Minibinder edits against a transcriptional regulator from Bacilli

Target, a transcriptional regulator from Bacilli (possibly a single domain): MILYKLGSIRTNNFNDPEIMKKIGSMWENVFNKYDIENANMYAVYEEYESDYKGDYTLSLYTTKEYDADTIEVSLNDMTLYRCENREEIPKVWAKIWEDEEQNIIERKYDRDFEQYNSDNTINILISTK

Starting binder: MTKRERIEEALEQYQRSFSRLEEFVMKKRGSRSDEEIERILNMMQSIFQNAFQPIVELLKEEQ

Modelled complex:
């Protein structure tokens, strides 16, 4: 499928003191610039420097066509972790990292996705070997 | 700075940043339904929580 990039930031979860400000500013810009009502939206974790400790690019994408940078992706071979609501997101990410540490999954670190469903559930799609 | 202090600071930054963004969305909601607003806030909160969770894992390693 084709995704259109609405905004992005470069950050690091462990050593960027501006990460929360960057995320907030990115969302404000996207919300102001684009009509995202009923749009199919994705958060994409990409351009990993290394593993979860390294720098990465966080981007917001949509399936709605804009004059913007694009990626073409397939989600068929990804490992799915489902969140029933936003309160589950931290628990699900903790399980992903635990599964990785226990070698239950082996991550590729190319692109990982958060898919925001219309029923307020969230699919976290992890690229695995 | 200790790992505990880093986590407390991250929690405070997360709370301030998300609250500010939530107020921004509510101010500019227009005619959007409550369901669409909730969907937007879920997307926004998800990304903040991802940035926060690696710091929580640092605390687990300390224990």
């Amino acid at each position: 499928m084709i995704l259109y990039k609405l905004g992005s930031i470069r950050t690091n979860n462990f050593n960027d003191p501006e990460i929360m400000k960057k995320i907030g500013s990115m969302w404000e810009n996207v919300f102001n610039k684009y009509d995202i009502e009923n749009a199919n939206m994705y958060a994409v974790y990409e351009e990993y420097e290394s593993d979860y400790k390294g720098d990465y690019t966080l981007s917001l994408y949509t399936t709605k066509e804009y004059d913007a940078d694009t990626i073409e992706v397939s989600l068929n071979d990804m490992t799915l972790y489902r969140c029933e609501n936003r309160e589950e997101i931290p628990k699900v990410w903790a399980k992903i990292w635990e599964d990785e540490e226990q070698n239950i999954i082996e991550r590729k670190y190319d692109r990982d996705f958060e898919q925001y469903n219309s029923d307020n559930t969230i699919n976290i799609l992890i690229s695995t070997k | 700075m200790t790992k505990r202090e880093r986590i407390e600071e991250a929690l405070e930054q997360y709370q301030r940043s998300f609250s500010r963004l939530e107020e921004f969305v509510m101010k500019k909601r227009g005619s959007r339904s409550d369901e669409e607003i909730e969907r937007i806030l879920n997307m926004m909160q998800s990304i903040f929580q991802n940035a926060f969770q690696p710091i929580v894992e640092l605390l687990k390693e300390e224990q």

All structures and outcomes here are computed predictions, not measurements.

Step 1. Once binder lysine 28 to methionine and glutamate 36 to leucine are made, the binder is predicted to grip about as tightly as the reference (the best design so far, here the starting binder). Met28 settles against target Phe31. Leu36 reaches target Ile36 but cannot keep glutamate's hydrogen bond to the target's Asn38 backbone, so gains and losses may cancel. Neither edit is kept.

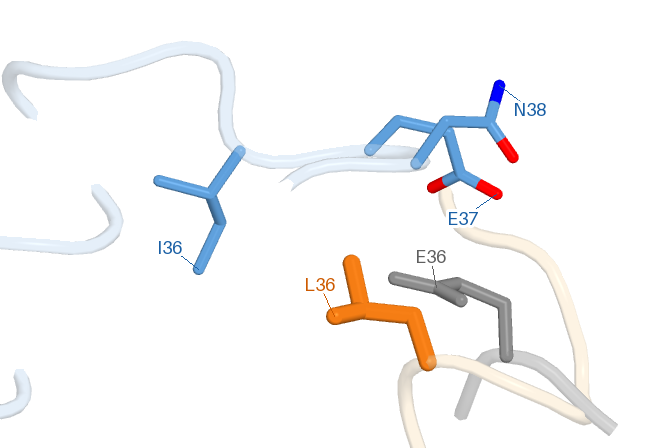
Glutamate 36 to leucine, with the old side chain gray, the new one orange, and target Ile36, Glu37 and Asn38 blue. Here and below, any dashes link polar atoms that lie close in one sampled model; the discussion ignores those that don't recur across predictions.

Step 2. The short version for leucine 21 to glutamate: likely no change in predicted binding. The side chain trades target Trp27 for Gly24 and stays beside target Glu28, now a like charge. This suggests a tolerant position, but the reference stays.

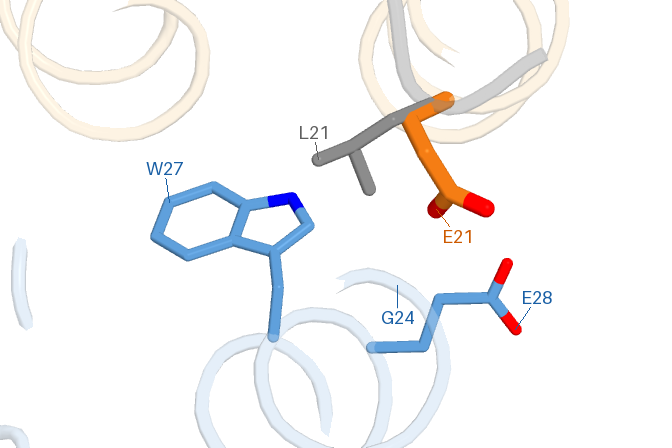
Leucine 21 to glutamate, with target Gly24, Trp27 and Glu28.

Step 3. After leucine 41 to glutamate and phenylalanine 48 to leucine, the binder shows a predicted loss in affinity relative to the reference. Neither residue at 41 has a lasting target contact. Leu48 keeps target Met20 and Ile23 but loses Gly24, so it may fill this patch less well than the ring, though Glu41 could share the blame. Both are dropped.

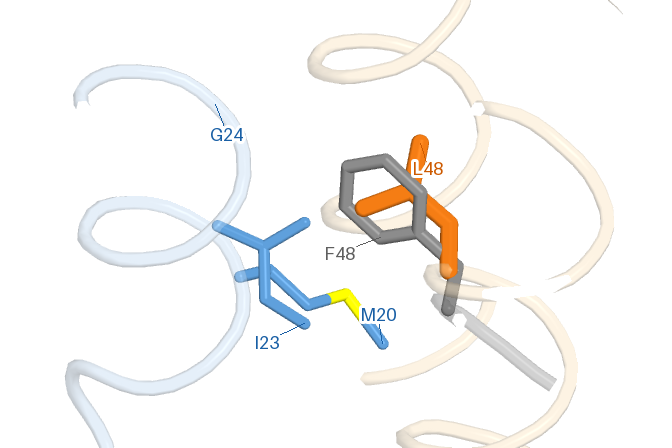
Phenylalanine 48 to leucine, with target Met20, Ile23 and Gly24.

Step 4. Here's the takeaway for leucine 41 to arginine and glutamine 53 to lysine: modelled binding holds steady. Arg41 only grazes target Arg86. Lys53 exchanges target Pro90 for Tyr52 while staying on Trp97, apparently an even trade. The reference is unchanged.

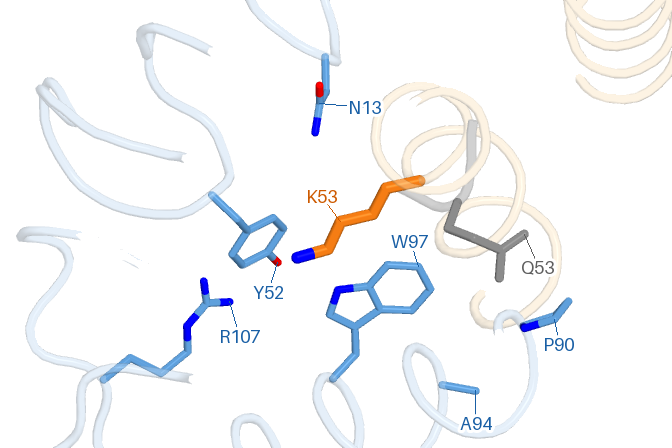
Glutamine 53 to lysine, with target Tyr52, Pro90 and Trp97.

Step 5. With arginine 32 to glutamate and methionine 43 to arginine, predicted binding is severely compromised. In the reference, Arg32 touches target Phe31 and Met43 lies against target Trp27, Met41 and Tyr116. The edited binder cannot be placed reliably. Forcing a charge into methionine's nonpolar site is a plausible cause, although the edits are not separated. Both are discarded.

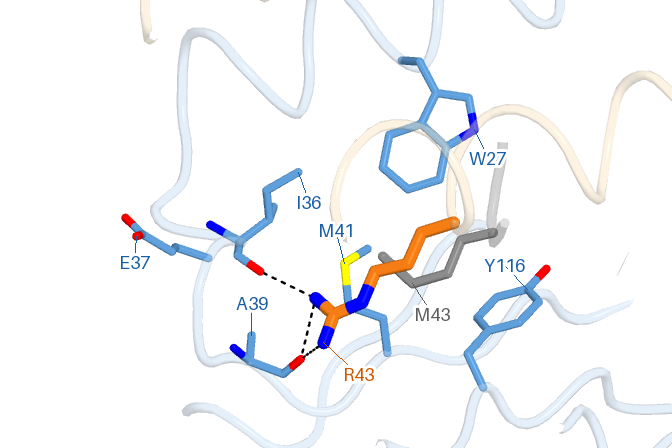
Methionine 43 to arginine, with target Trp27, Met41 and Tyr116.

Step 6. Consider methionine 44 to leucine and glutamine 53 to phenylalanine. Relative to the reference, computed affinity is sharply lowered. Met44 normally rests on target Trp27 and Phe31, and Gln53 on target Pro90 and Trp97; the new contacts are too uncertain to read. Branched leucine may fit poorly where flexible methionine sits, or the ring at 53 may be too bulky. Neither is kept.

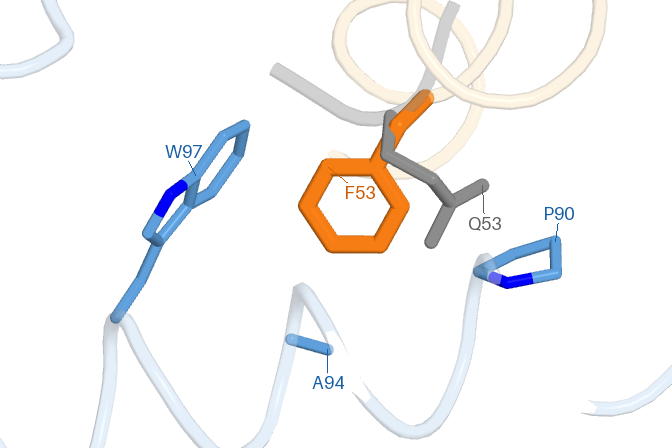
Glutamine 53 to phenylalanine, with target Pro90, Ala94 and Trp97.

Step 7. Once lysine 28 to arginine and isoleucine 40 to lysine are made, the binder is expected to grip far more loosely than the reference. No dependable bound arrangement emerges. Lys28 only brushes the target in the reference, whereas Ile40 covers target Phe31 and Ile36, making a charge at 40 the likelier culprit. Both edits are dropped.

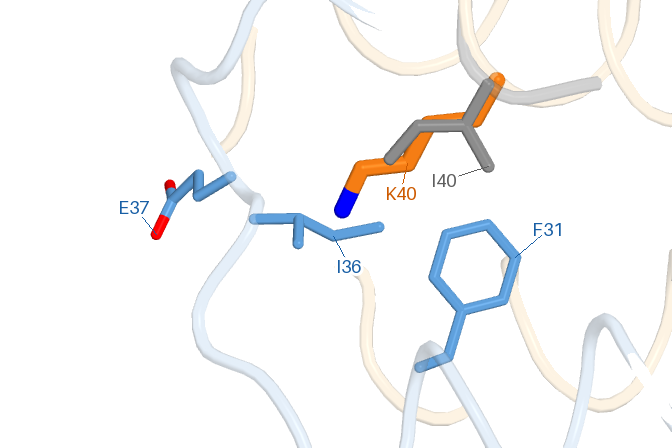
Isoleucine 40 to lysine, with target Phe31, Ile36 and Glu37.

Step 8. The short version for serine 17 to aspartate: no real change in predicted binding. Both short side chains touch target Met20, and the added charge finds no partner. The reference keeps serine.

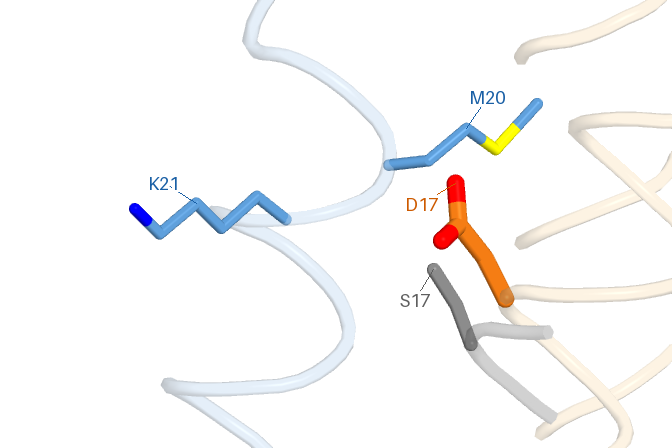
Serine 17 to aspartate, with target Met20 and Lys21.

Step 9. After isoleucine 47 to lysine and phenylalanine 52 to methionine, the binder shows a large loss in predicted affinity. In the reference, Ile47 sits among target Ile23, Trp27 and Ala43, and Phe52 meets target Met20. The variant's placement is unresolved, but burying lysine's charge is probably the greater cost. Neither edit carries forward.

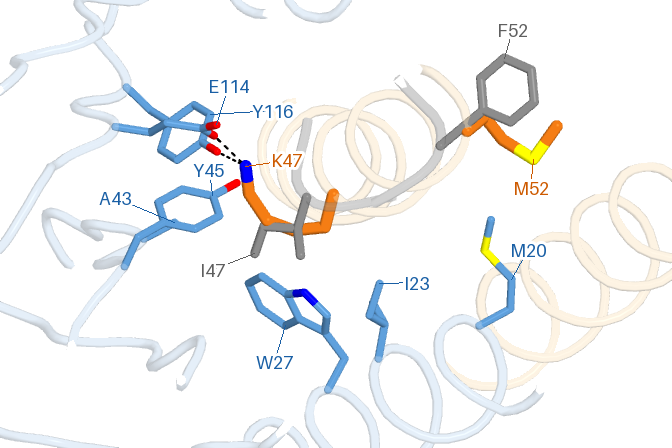
Isoleucine 47 to lysine and phenylalanine 52 to methionine, with target Met20, Ile23, Trp27 and Ala43.

Step 10. Here's the takeaway for valine 25 to aspartate and phenylalanine 48 to valine: modelled binding deteriorates badly. With no trustworthy complex, only the old contacts offer clues. Aspartate puts a charge where valine meets target Phe31, and Val48 offers much less surface to target Met20, Ile23 and Gly24, echoing step 3. Either could hurt, and both are dropped.

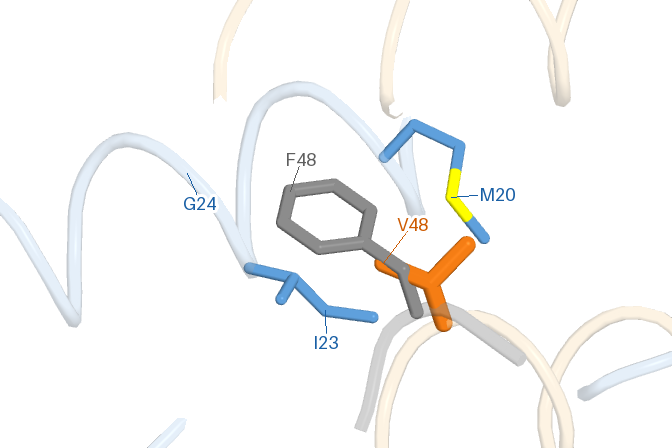
Phenylalanine 48 to valine, with target Met20, Ile23 and Gly24.

Step 11. If glutamine 53 to glutamate is made, predicted binding is essentially untouched. Glu53 leaves target Pro90, keeps Trp97, hydrogen-bonds to Asn13 and touches Phe14 and Tyr52. The cost of taking a charge out of water may offset the added contacts. The reference stands.

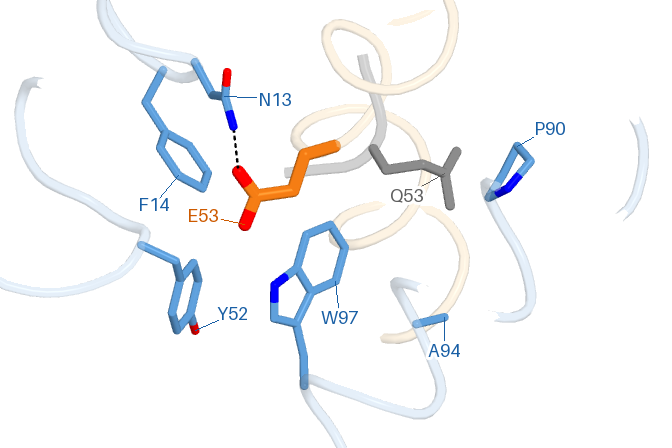
Glutamine 53 to glutamate, with target Asn13, Phe14, Tyr52, Pro90 and Trp97.

Step 12. Consider leucine 59 to isoleucine. Relative to the reference, predicted affinity is raised. This position, near the end of the binder's second helix, has no lasting target contact with either side chain, so the contacts do not explain the gain. The variant becomes the reference.

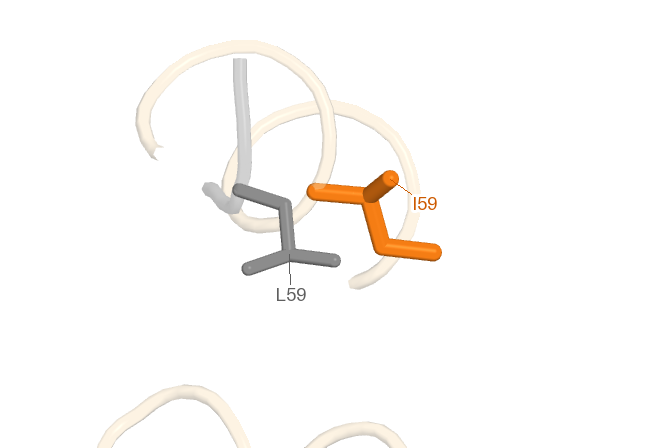
Leucine 59 to isoleucine, with the old binder overlaid on the new pose and no target residue near enough to draw.

Step 13. Once phenylalanine 24 to histidine and glutamate 57 to lysine are made, the binder is predicted to grip more tightly than the reference. His24, on the first helix, gives up target Phe31 but stays on Glu28 and hydrogen-bonds to Asn32, polar neighbours that plausibly suit its ring. Lys57 lies on target Trp97, whereas the reference's Glu57 has no stable contact. Either edit may help, and both join the reference.

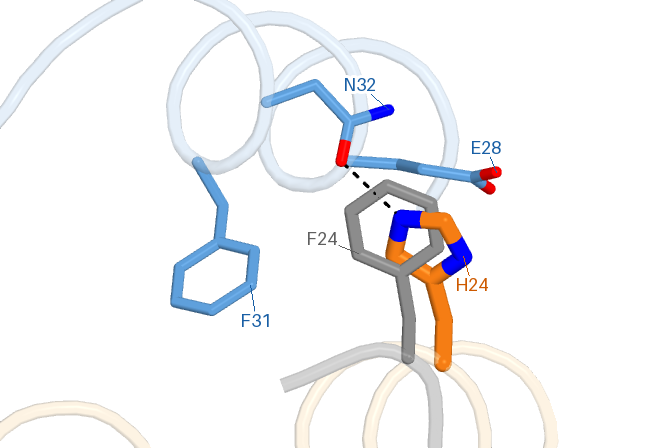
Phenylalanine 24 to histidine, with target Glu28, Phe31 and Asn32.

Step 14. The short version for tyrosine 14 to methionine and arginine 32 to lysine: much better predicted binding. Met14 touches target Met20 just as tyrosine does. In the binder's loop, residue 32 moves from target Phe31 to Glu37, a reasonable neighbour for a positive charge. Some packing elsewhere is lost, and the contacts explain neither the size of the gain nor which edit supplies it. Both enter the reference.

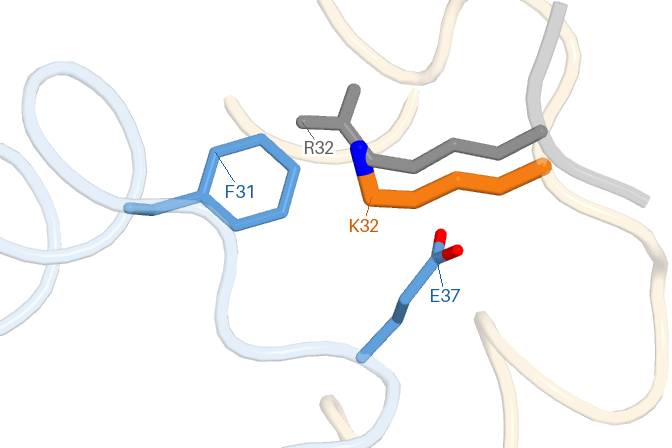
Arginine 32 to lysine, with target Phe31 and Glu37.

Step 15. After lysine 57 to leucine, the binder shows a steep loss in computed affinity. Both residues contact target Trp97, so touching the ring is not enough. Lysine's reach, or the attraction of its positive charge to an aromatic face, may be what matters. The reference keeps Lys57.

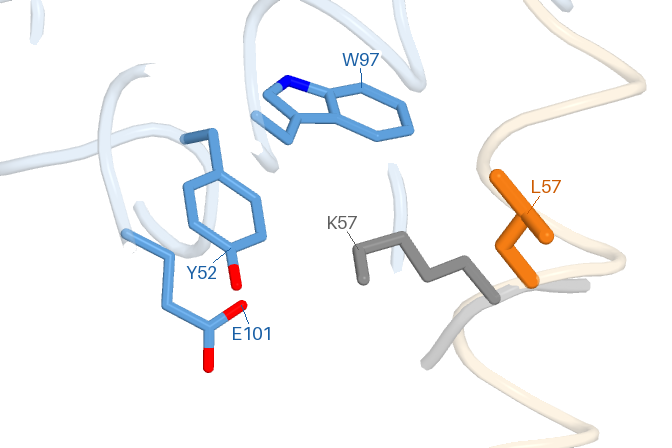
Lysine 57 to leucine, with target Tyr52, Trp97 and Glu101.

Step 16. Here's the takeaway for lysine 32 to arginine and glutamine 49 to aspartate: predicted binding deteriorates. Arg32 regains target Phe31 and forms a salt bridge with Glu37. Asp49 forms one with target Arg86, where glutamine has no steady contact, but binder Asn42 loses its hydrogen bond to that arginine. Exposed salt bridges often pay little, and partly undoing step 14 may cost more. Neither edit is kept.

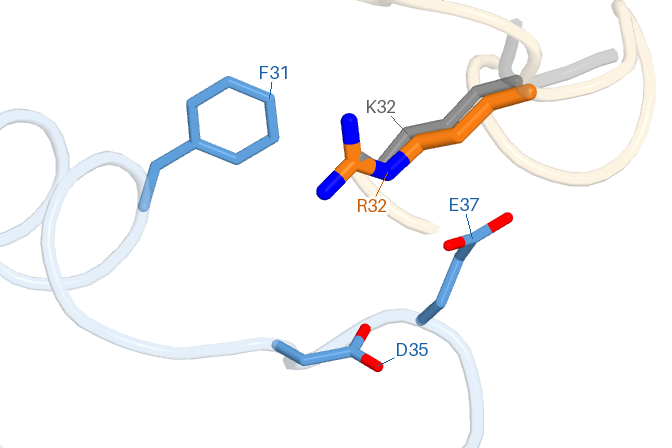
Lysine 32 to arginine, with target Phe31, Asp35 and Glu37.

Step 17. With glutamine 45 to leucine and proline 54 to alanine, binding is expected to be improved. Leu45 gives up a hydrogen bond to target Arg86 and only skims it. Ala54 keeps proline's contacts with target Asn13 and Trp97, while binder Leu58 gains target Tyr52. Removing a proline may let the second helix sit better, though leucine also favors helices. Both edits join the reference.

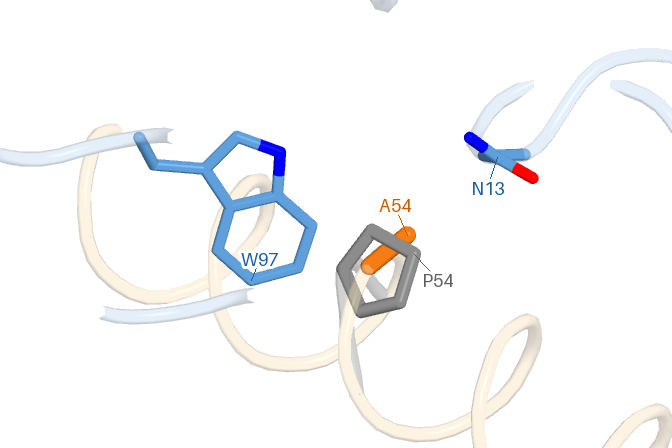
Proline 54 to alanine, with target Asn13 and Trp97.

Step 18. Consider asparagine 42 to aspartate and isoleucine 47 to threonine. Relative to the reference, modelled affinity is neither clearly raised nor lowered. Asp42 adds a salt bridge to its contact with target Arg86. Thr47 loses target Ile23 but hydrogen-bonds to Trp27, so polar gains may balance lost packing. The reference stays.

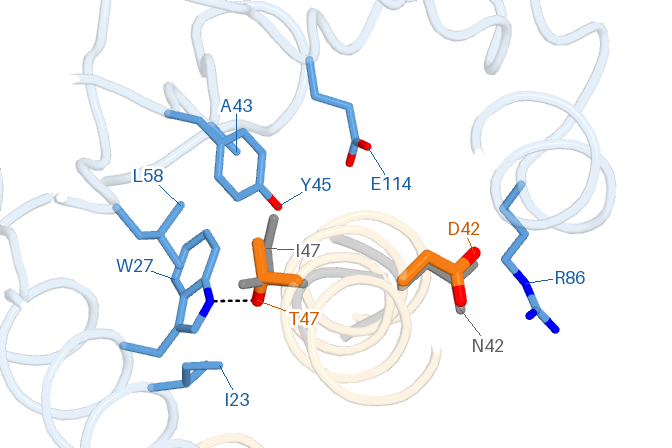
Isoleucine 47 to threonine and asparagine 42 to aspartate, with target Ile23, Trp27 and Arg86.

The best design comes from step 17 and is predicted to bind far better than the start. It carries Met14, His24, Lys32, Leu45, Ala54, Lys57 and Ile59: MTKRERIEEALEQMQRSFSRLEEHVMKKRGSKSDEEIERILNMMLSIFQNAFQAIVKLIKEEQ

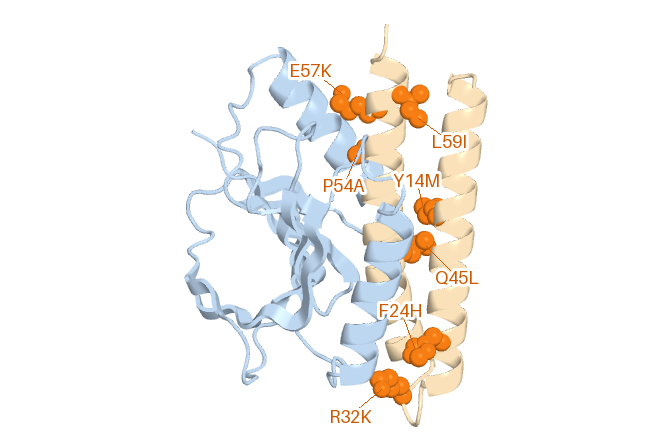
The final complex, with the target pale blue, the binder pale orange and side chains that differ from the start as orange spheres.

The predictions favor a nonpolar face on the binder's second helix: Ile40, Met43, Met44, Ile47 and a large Phe48, covering target Met20, Ile23, Trp27 and Phe31. Around it they favor Lys57 against target Trp97, the clearest single contact preference, and Ile59, for reasons unknown. On the evidence of paired edits, they also favor polar His24 by target Asn32, Lys32 by target Glu37 together with Met14, and helix-friendly Leu45 and Ala54.

They argue against leucine at binder position 57 and, again from paired edits, against positive charges at 40, 43 or 47 and smaller side chains at 48. Neutral threonine at 47 is tolerated alongside Asp42. Binder positions 17, 21 and 53 accept charged residues without benefit, and extra salt bridges do not reliably raise predicted affinity.